Side-chain chemistry of a nanobody against the RimM PRC barrel

The site on the PRC barrel domain of ribosome maturation factor RimM from Solibacter usitatus poses a mixed chemical problem. Its strands carry aliphatic side chains, while the surrounding loops are rich in glycine and acidic residues. A binder has to cover greasy surface while accommodating flexible backbone and negative charge next door.

Target sequence: EGEYFESDLIGCEVVDRQSGQSLGKVSAWDDGGGSGLLVVGDLLIPFARAICVEINPAAKRITVELPEGL

Starting nanobody: QVQLVESGGGLVQAGGSLRLSCAASGFTVSDYAMGWYRQAPGKQRELVAAINSLAVTYYGDSVKGRFTISRGNAKNTVYLQMNSLSVEDTAVYYCARWKSPLVFHRSGYAKAYWGQGTQVTVSS

Predicted complex (target, then binder):
Amino acid sequence: EGEYFESDLIGCEVVDRQSGQSLGKVSAWDDGGGSGLLVVGDLLIPFARAICVEINPAAKRITVELPEGL
Amino acid sequence: QVQLVESGGGLVQAGGSLRLSCAASGFTVSDYAMGWYRQAPGKQRELVAAINSLAVTYYGDSVKGRFTISRGNAKNTVYLQMNSLSVEDTAVYYCARWKSPLVFHRSGYAKAYWGQGTQVTVSS
């Protein structure tokens, strides 16, 4: 539903929905200041529904919406 | 044009508090991911705290529970409240704005707009 284990997310490819471009793979989870952050290279991507618009651990893919890019 | 002006630094005794301000012009602070970095002598610039357009926050492990990032949208200003300071917090603190409204960058060398920095010195 909306809860995932960290191990399910590590290794997922993170794809920008707008461009279709891969941002890299989740290498770690950071507890941030609450909901958690996906560590993808130099990026910290908040694990929030407004940002992670599709999460598919079975396919090892997370789609993010980044309307102004990086 | 984008400008960031930090203020509020200074000398403080260990255990004390300071509040840093980052006055922004040329853009609206709530539309972007904003962050505070610091650089201590002999160390690389590290991300300390960040807040994005959805008010999602990040804190580095060394400052969690002691530092709070916030913004005053009416004053177009980002704040860093620093409590329980120790000598290890001594550094130049920089305000940064990234292009992204949502995503944070760990590296202090990411493409960003930077302020000039404000010195924080914690004495024992």

Every structure and every effect on binding described here came from a computer model's assessment of the interface, and none was measured. Each round mutated the best design so far, the incumbent, and was compared with it. Numbering runs sequentially along each chain, without an antibody scheme, and residues belong to the nanobody unless labelled as the target's.

1. The opening pair, p.Ala55Gly in CDR2 and p.Lys99Leu in CDR3, was predicted to boost binding. Position 55 had no consistent contact in either form, and Leu99 only grazed target Glu68 and Leu70, as the lysine had. Ser107 traded a backbone hydrogen bond to target Asp42 for packing against it. These contacts did not explain the gain. The double mutant became the incumbent.

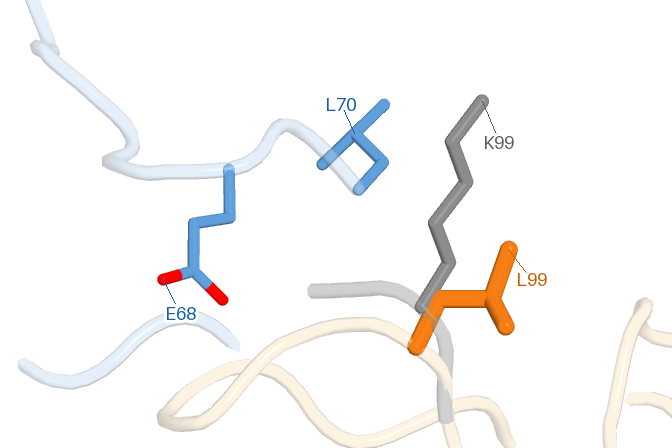
The p.Lys99Leu site, with the old side chain in gray, the new one in orange, and target Glu68 and Leu70 in blue. Here and below, any dashes link polar atoms that lie close in one sampled model; some don't hold up in repeat predictions, and the text doesn't count them.

2. With p.Val103Thr and p.His105Ile, both in CDR3, predicted binding was sharply reduced. Val103 had nestled among target Leu43, Ile45, Leu66 and Leu70, whereas threonine kept only target Ile45 and Leu66. Ile105 merely brushed target Leu43, on which the histidine had rested. Threonine resembles valine in shape, but its hydroxyl was probably unwelcome in such oily surroundings. Either mutation could have caused the loss, and neither was kept.

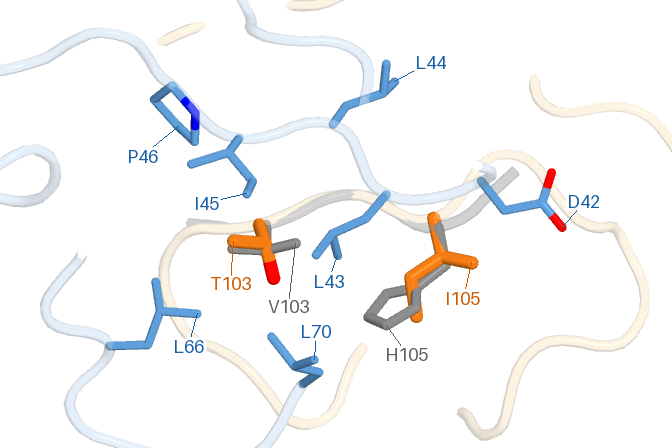
p.Val103Thr and p.His105Ile, with target residues including Leu43, Ile45, Leu66 and Leu70.

3. Combining p.Val56Gln in CDR2 with p.Ser107Trp in CDR3 was expected to hurt badly. Val56 had lain against target Gly32 and Leu37. Glutamine instead met target Pro46 and hydrogen-bonded to target Ser35 and the backbone of target Gly36. Trp107 engaged target Asp42, while Val103 lost target Leu70. The added hydrogen bonds may not have repaid the cost of stripping water from polar groups. The incumbent stayed.

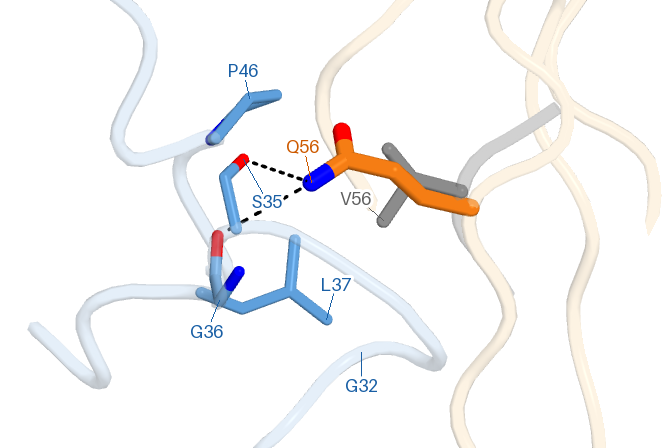
p.Val56Gln beside target Gly32, Ser35, Gly36, Leu37 and Pro46.

4. A variant carrying p.Asn52Ile in CDR2 and p.Leu99Tyr in CDR3 was far less likely to bind, by the model. Asn52 had skimmed target Pro46, and Leu99 had skimmed target Glu68 and Leu70. The mutant could not be placed reliably on the target, so there were no new contacts to interpret. It was dropped.

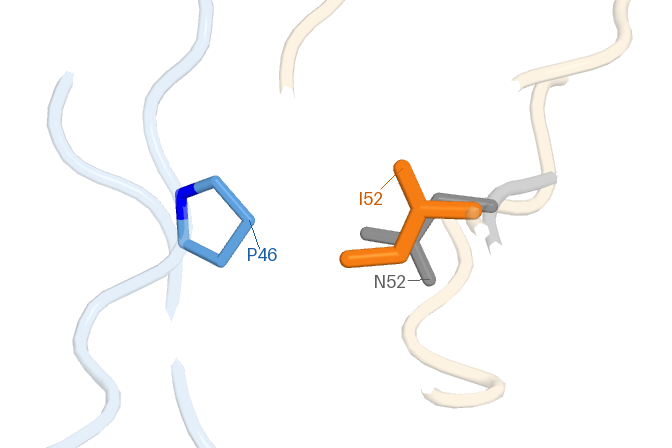
p.Asn52Ile, shown with target Pro46.

5. Next came p.Ala33Ser in CDR1 and p.Val56Ile in CDR2, and predicted binding was improved. Position 33 made no lasting contact either way. Ile56 left valine's partners, target Gly32 and Leu37, for target Pro46. Around it, Leu54 reached target Ile51, Tyr58 met target Gly32, and Tyr59 formed a backbone hydrogen bond with that glycine. Some contacts went, including the salt bridge from Lys64 to target Asp30. A slightly longer nonpolar side chain may have seated CDR2 better, although its effect was not isolated. Both mutations were carried forward.

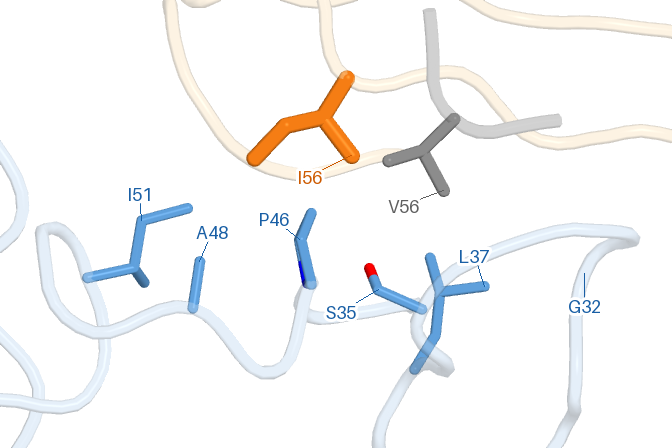
p.Val56Ile among target residues including Gly32, Leu37, Pro46 and Ile51.

6. Introducing p.Asn52Asp in CDR2 and p.Pro101Glu in CDR3 was predicted to diminish binding greatly. Asp52 remained on the fringe of target Pro46 and Ile51. Pro101 had lacked a regular partner, but glutamate put a negative charge near target Glu68. Repulsion was a plausible cause, as was losing proline's restraint on the loop. The incumbent was retained.

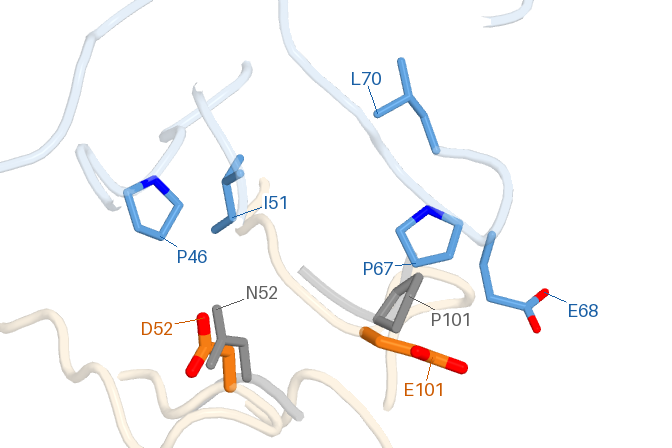
p.Pro101Glu and p.Asn52Asp, with target Pro46, Ile51, Pro67, Glu68 and Leu70.

7. After p.Thr57Asn in CDR2 and p.Ser107Phe in CDR3, predicted binding was essentially unchanged. Position 57 stayed in glancing contact with the glycine-rich loop at target Gly32. Phe107 preserved the backbone hydrogen bond to target Asp42 and also leaned on that residue, while Arg106 gained contacts with target Val39 and Asp42. There seemed to be room for a ring at 107, but the pair brought no clear benefit and was not adopted.

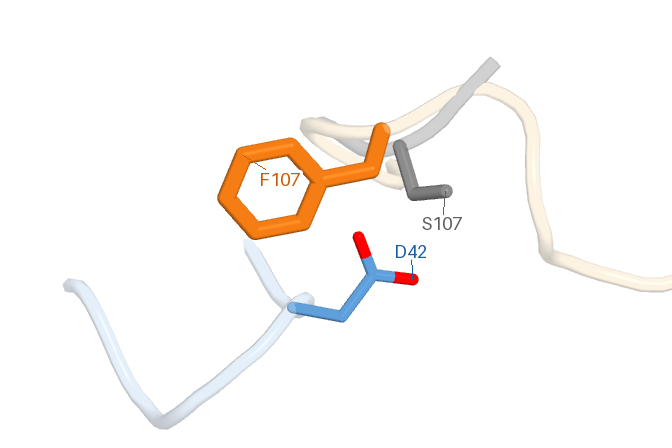
p.Ser107Phe next to target Asp42.

8. The model judged p.Asn52Leu in CDR2 with p.Leu102Val in CDR3 much less likely to bind. Leu102 had sat against target Ile51 and Leu66, with Asn52 just reaching target Pro46 and Ile51. No trustworthy arrangement emerged for the mutant complex. Valine may have been too short, or position 52 may have needed its amide. Both mutations were discarded.

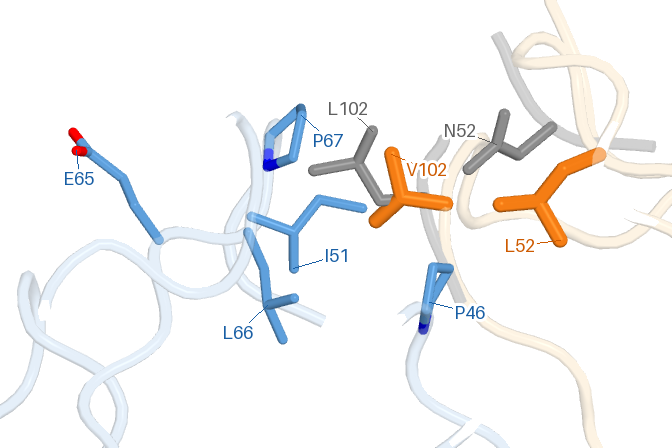
p.Leu102Val and p.Asn52Leu, with target residues including Pro46, Ile51 and Leu66.

9. Two CDR3 mutations, p.Leu102Lys and p.Arg106Val, were expected to hurt. Lys102 held on to target Ile51 but lost target Leu66. Val106 retained the main-chain pairing with target Asp42 and contact with target Leu44, but gave up arginine's hydrogen bond to the backbone of target Gly41. Each side chain thus lost an interaction, and either loss could have mattered. The incumbent stood.

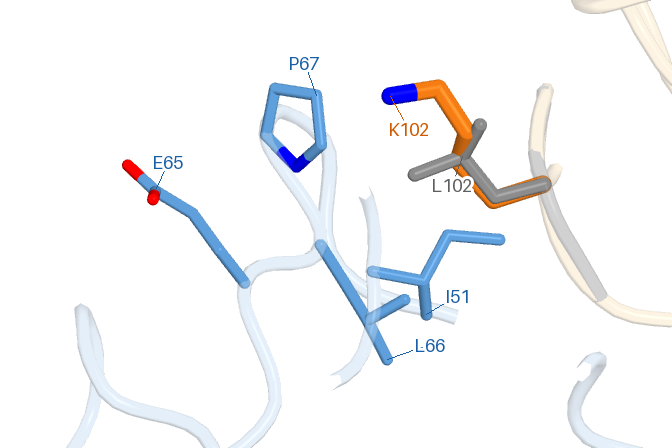
p.Leu102Lys near target Ile51, Glu65, Leu66 and Pro67.

10. Pairing p.Phe104Leu with p.Ser107Leu in CDR3 left predicted binding severely reduced. Phe104 had covered target Leu37, Leu44 and Pro46 while pairing its backbone with target Leu44, and the Ser107 backbone had bonded to target Asp42. The model found no dependable binding geometry for the variant. Since position 107 had accepted bulk in round 7, the missing ring at 104 was the likelier culprit. Neither change was kept.

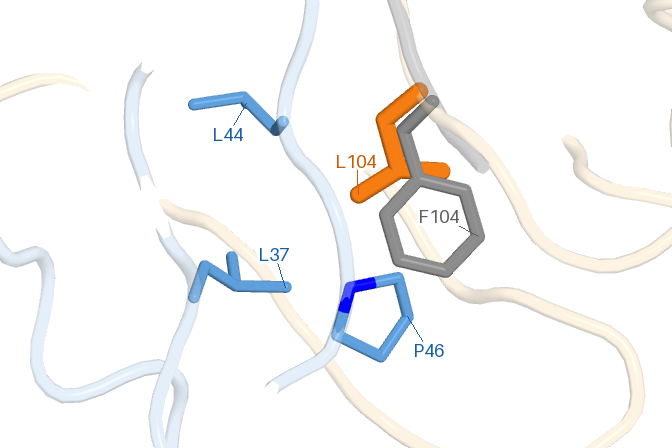
p.Phe104Leu, shown with target Leu37, Leu44 and Pro46.

11. Together, p.Tyr32Leu in CDR1 and p.Ser100Tyr in CDR3 were predicted to diminish binding markedly. Position 32 had no persistent target contact before or after. Tyr100 lay against target Gly69 and Leu70, where serine had only brushed the latter. The contacts did not account for the drop, though Tyr32 might have supported the nanobody's own loops. The incumbent remained.

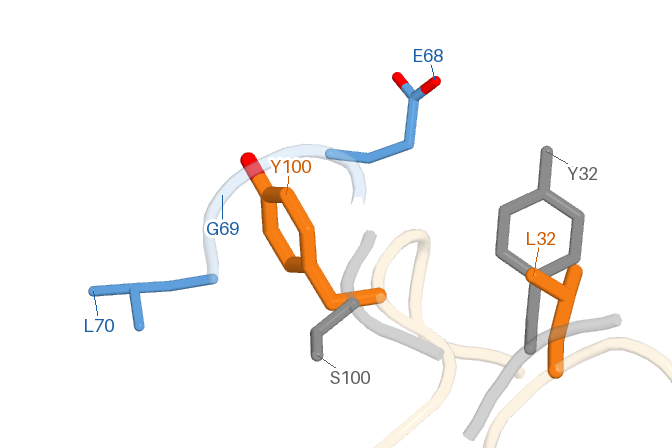
p.Ser100Tyr and p.Tyr32Leu, with target Glu68, Gly69 and Leu70.

12. With p.His105Lys and p.Ser107Asn in CDR3, the nanobody was less likely to bind, by the model. Lys105 still touched target Leu43 but lacked histidine's hydrogen bond to target Asp42. Asn107 rested on that aspartate without serine's backbone bond, and Tyr58 and Tyr59 lost their hold on target Gly32. Adding a positive charge near an acid produced no salt bridge here, perhaps for geometric reasons. The pair was set aside.

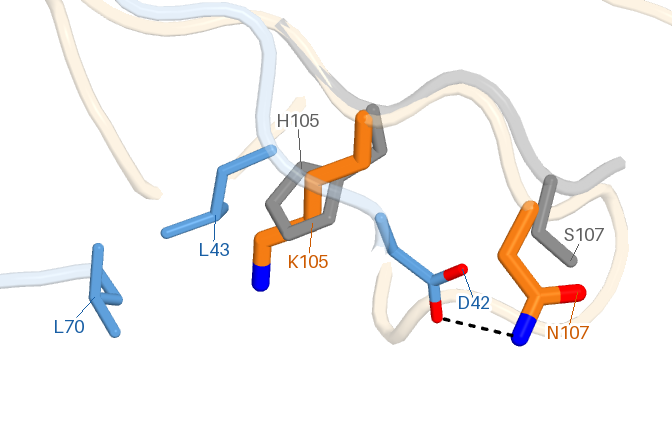
p.His105Lys and p.Ser107Asn beside target Asp42, Leu43 and Leu70.

13. The CDR1 mutation p.Tyr32Leu returned alongside p.Leu102Trp in CDR3, a combination expected to hurt a great deal. Leu32 again found no stable partner. Trp102 kept target Ile51 but exchanged target Leu66 for Pro67, and CDR2 lost contacts with target Ile51 and Gly32. The large indole may have displaced its neighbours, but p.Tyr32Leu was equally suspect after round 11. The incumbent held.

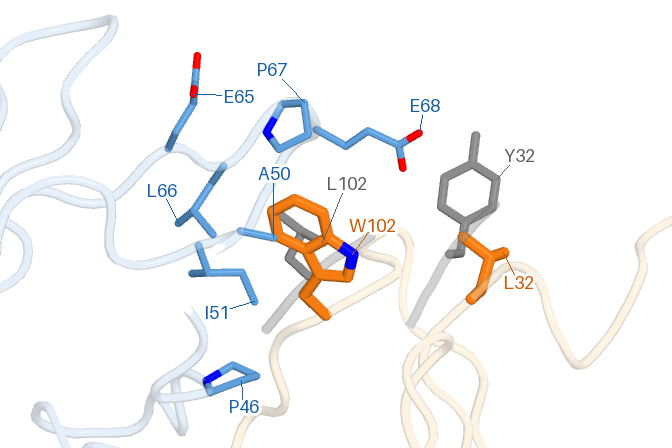
p.Leu102Trp and p.Tyr32Leu, with target residues including Ile51, Leu66 and Pro67.

14. For p.Asn52Val in CDR2 plus p.Phe104Trp in CDR3, predicted binding was greatly reduced. Trp104 reproduced phenylalanine's contacts with target Leu37, Leu44 and Pro46, including the backbone bond. Val52 grazed target Pro46 but no longer target Ile51, and Tyr58 and Tyr59 released target Gly32. Either the larger ring or the branched residue at 52 could have nudged CDR2. Neither went forward.

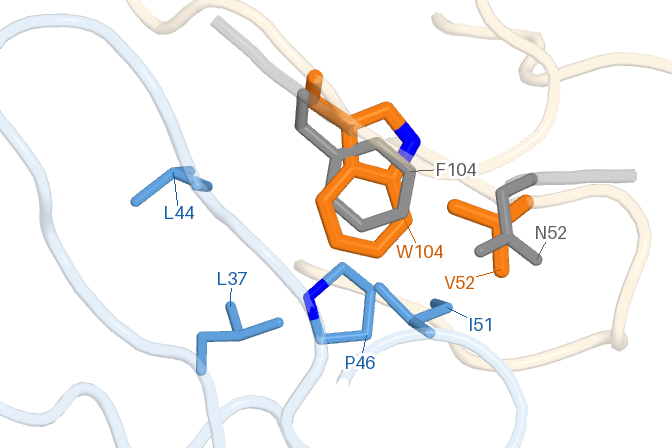
p.Phe104Trp and p.Asn52Val, with target Leu37, Leu44, Pro46 and Ile51.

15. Making p.Tyr58Lys in CDR2 and p.Phe104Asn in CDR3 was predicted to diminish binding steeply. The two rings had shared target Leu37 and Leu44, with Tyr58 also reaching target Gly32 and Phe104 target Pro46. The mutant's placement was too uncertain to read, but polar replacements would presumably cover that hydrophobic patch poorly. The incumbent was unchanged.

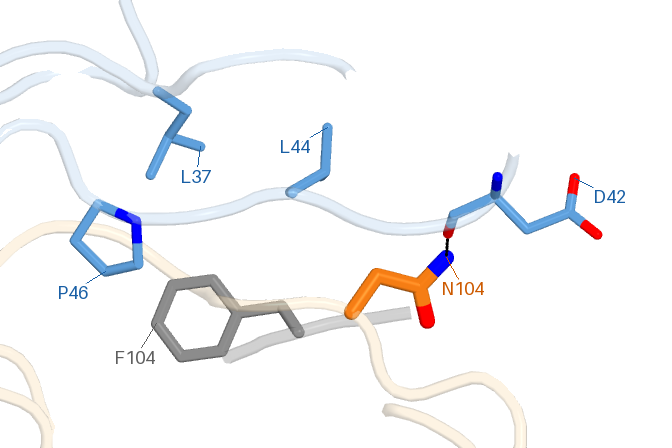
p.Phe104Asn, shown with target Leu37, Asp42, Leu44 and Pro46.

16. The reversion p.Ser33Ala in CDR1, made with p.Leu102Asp in CDR3, was expected to hurt. Position 33 still had no regular contact. Like lysine earlier, Asp102 retained target Ile51 and lost target Leu66, while Tyr58 and Tyr59 again let go of target Gly32. Charge of either sign seemed a poorer match than leucine for this spot, although neither was tested alone. Ser33 and Leu102 stayed.

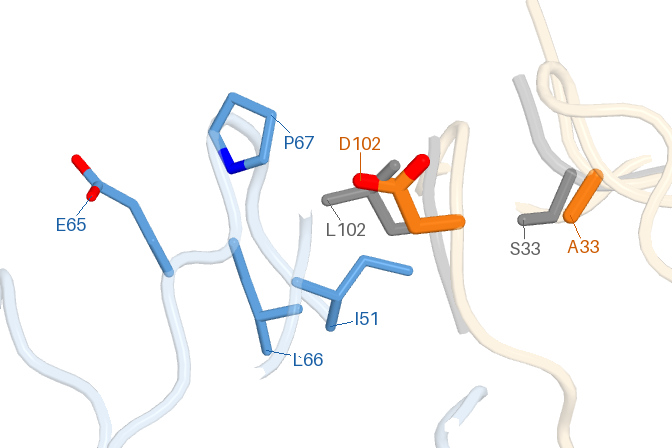
p.Leu102Asp and p.Ser33Ala, with target Ile51, Glu65, Leu66 and Pro67.

17. The adjacent CDR3 mutations p.Gly108Ala and p.Tyr109Asp were expected to help. Neither position consistently touched the target, before or after. Nearby, Val103 regained target Leu43, and Arg106 and Ser107 settled against target Asp42, while His105 and Ser107 lost their hydrogen bonds to it. The benefit was probably indirect, perhaps because alanine restricts a backbone more than glycine does, but the two contributions could not be separated. This variant became the incumbent.

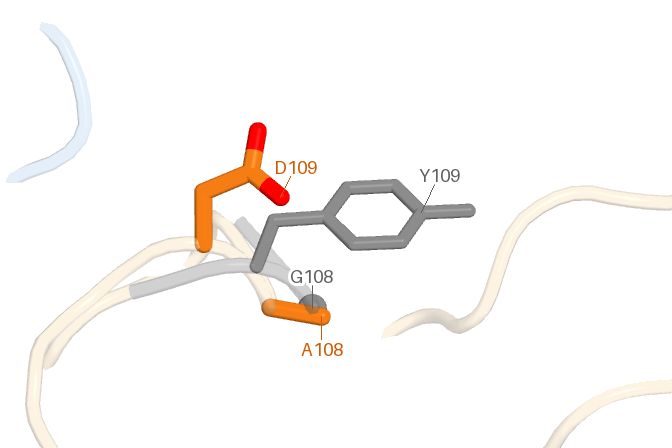
p.Gly108Ala and p.Tyr109Asp, with no target residue near enough to be drawn.

18. Applying p.Tyr59Ser in CDR2 and p.His105Asp in CDR3 reduced predicted binding. Ser59 lost tyrosine's faint contact with target Gly32. Asp105 stayed on target Leu43, but gave up histidine's hydrogen bond to the backbone of target Leu70 and brought a negative charge close to target Asp42. Phe104 also lost target Pro46. Repulsion between the two acids probably contributed, and the incumbent was kept.

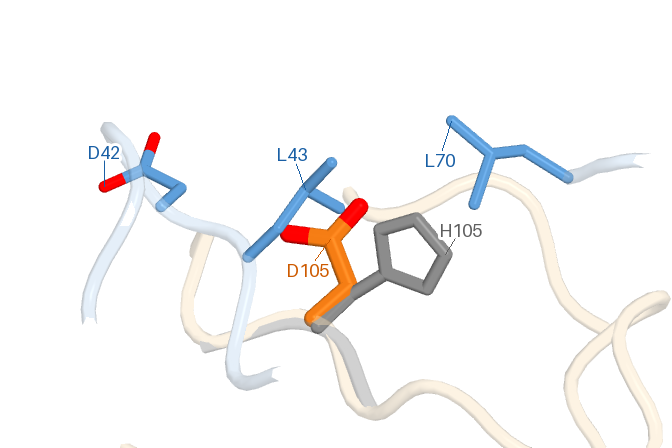
p.His105Asp near target Asp42, Leu43 and Leu70.

The best design overall came from round 17 and carried p.Ala33Ser, p.Ala55Gly, p.Val56Ile, p.Lys99Leu, p.Gly108Ala and p.Tyr109Asp. By the model, it was far more likely to bind than the start, and its interface was predicted with confidence.

Final sequence: QVQLVESGGGLVQAGGSLRLSCAASGFTVSDYSMGWYRQAPGKQRELVAAINSLGITYYGDSVKGRFTISRGNAKNTVYLQMNSLSVEDTAVYYCARWLSPLVFHRSADAKAYWGQGTQVTVSS

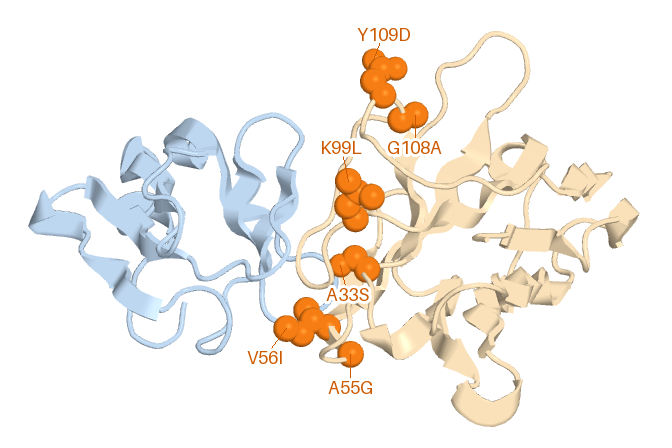
The final complex, with the target in pale blue, the nanobody in pale orange, and side chains that differ from the start as orange spheres.

For this target, the predictions favored a CDR3 that paired its backbone with the target's, through Phe104 to target Leu44 and Arg106 to target Asp42, and presented well-sized nonpolar side chains. Leu102 fitted target Ile51 and Leu66, Val103 fitted target Leu43, Ile45 and Leu66, and the rings of Phe104 and Tyr58 covered target Leu37 and Leu44. Aliphatic Leu54 and Ile56 extended that cover to target Ile51 and Pro46. Polar groups served the edges, with His105 and Arg106 bonding to target backbone and framework Lys64 forming a salt bridge with target Asp31.

Because mutations came in pairs, preferences at single positions remain inferences. The predictions favored keeping Asn52 and Tyr32 despite their scant contact, and left some latitude at 57 and 107. They argued against resizing Leu102 or Phe104, putting polar or charged side chains at 102 through 104, removing the ring at 58, and placing acids at 101 or 105, beside target Glu68 and Asp42.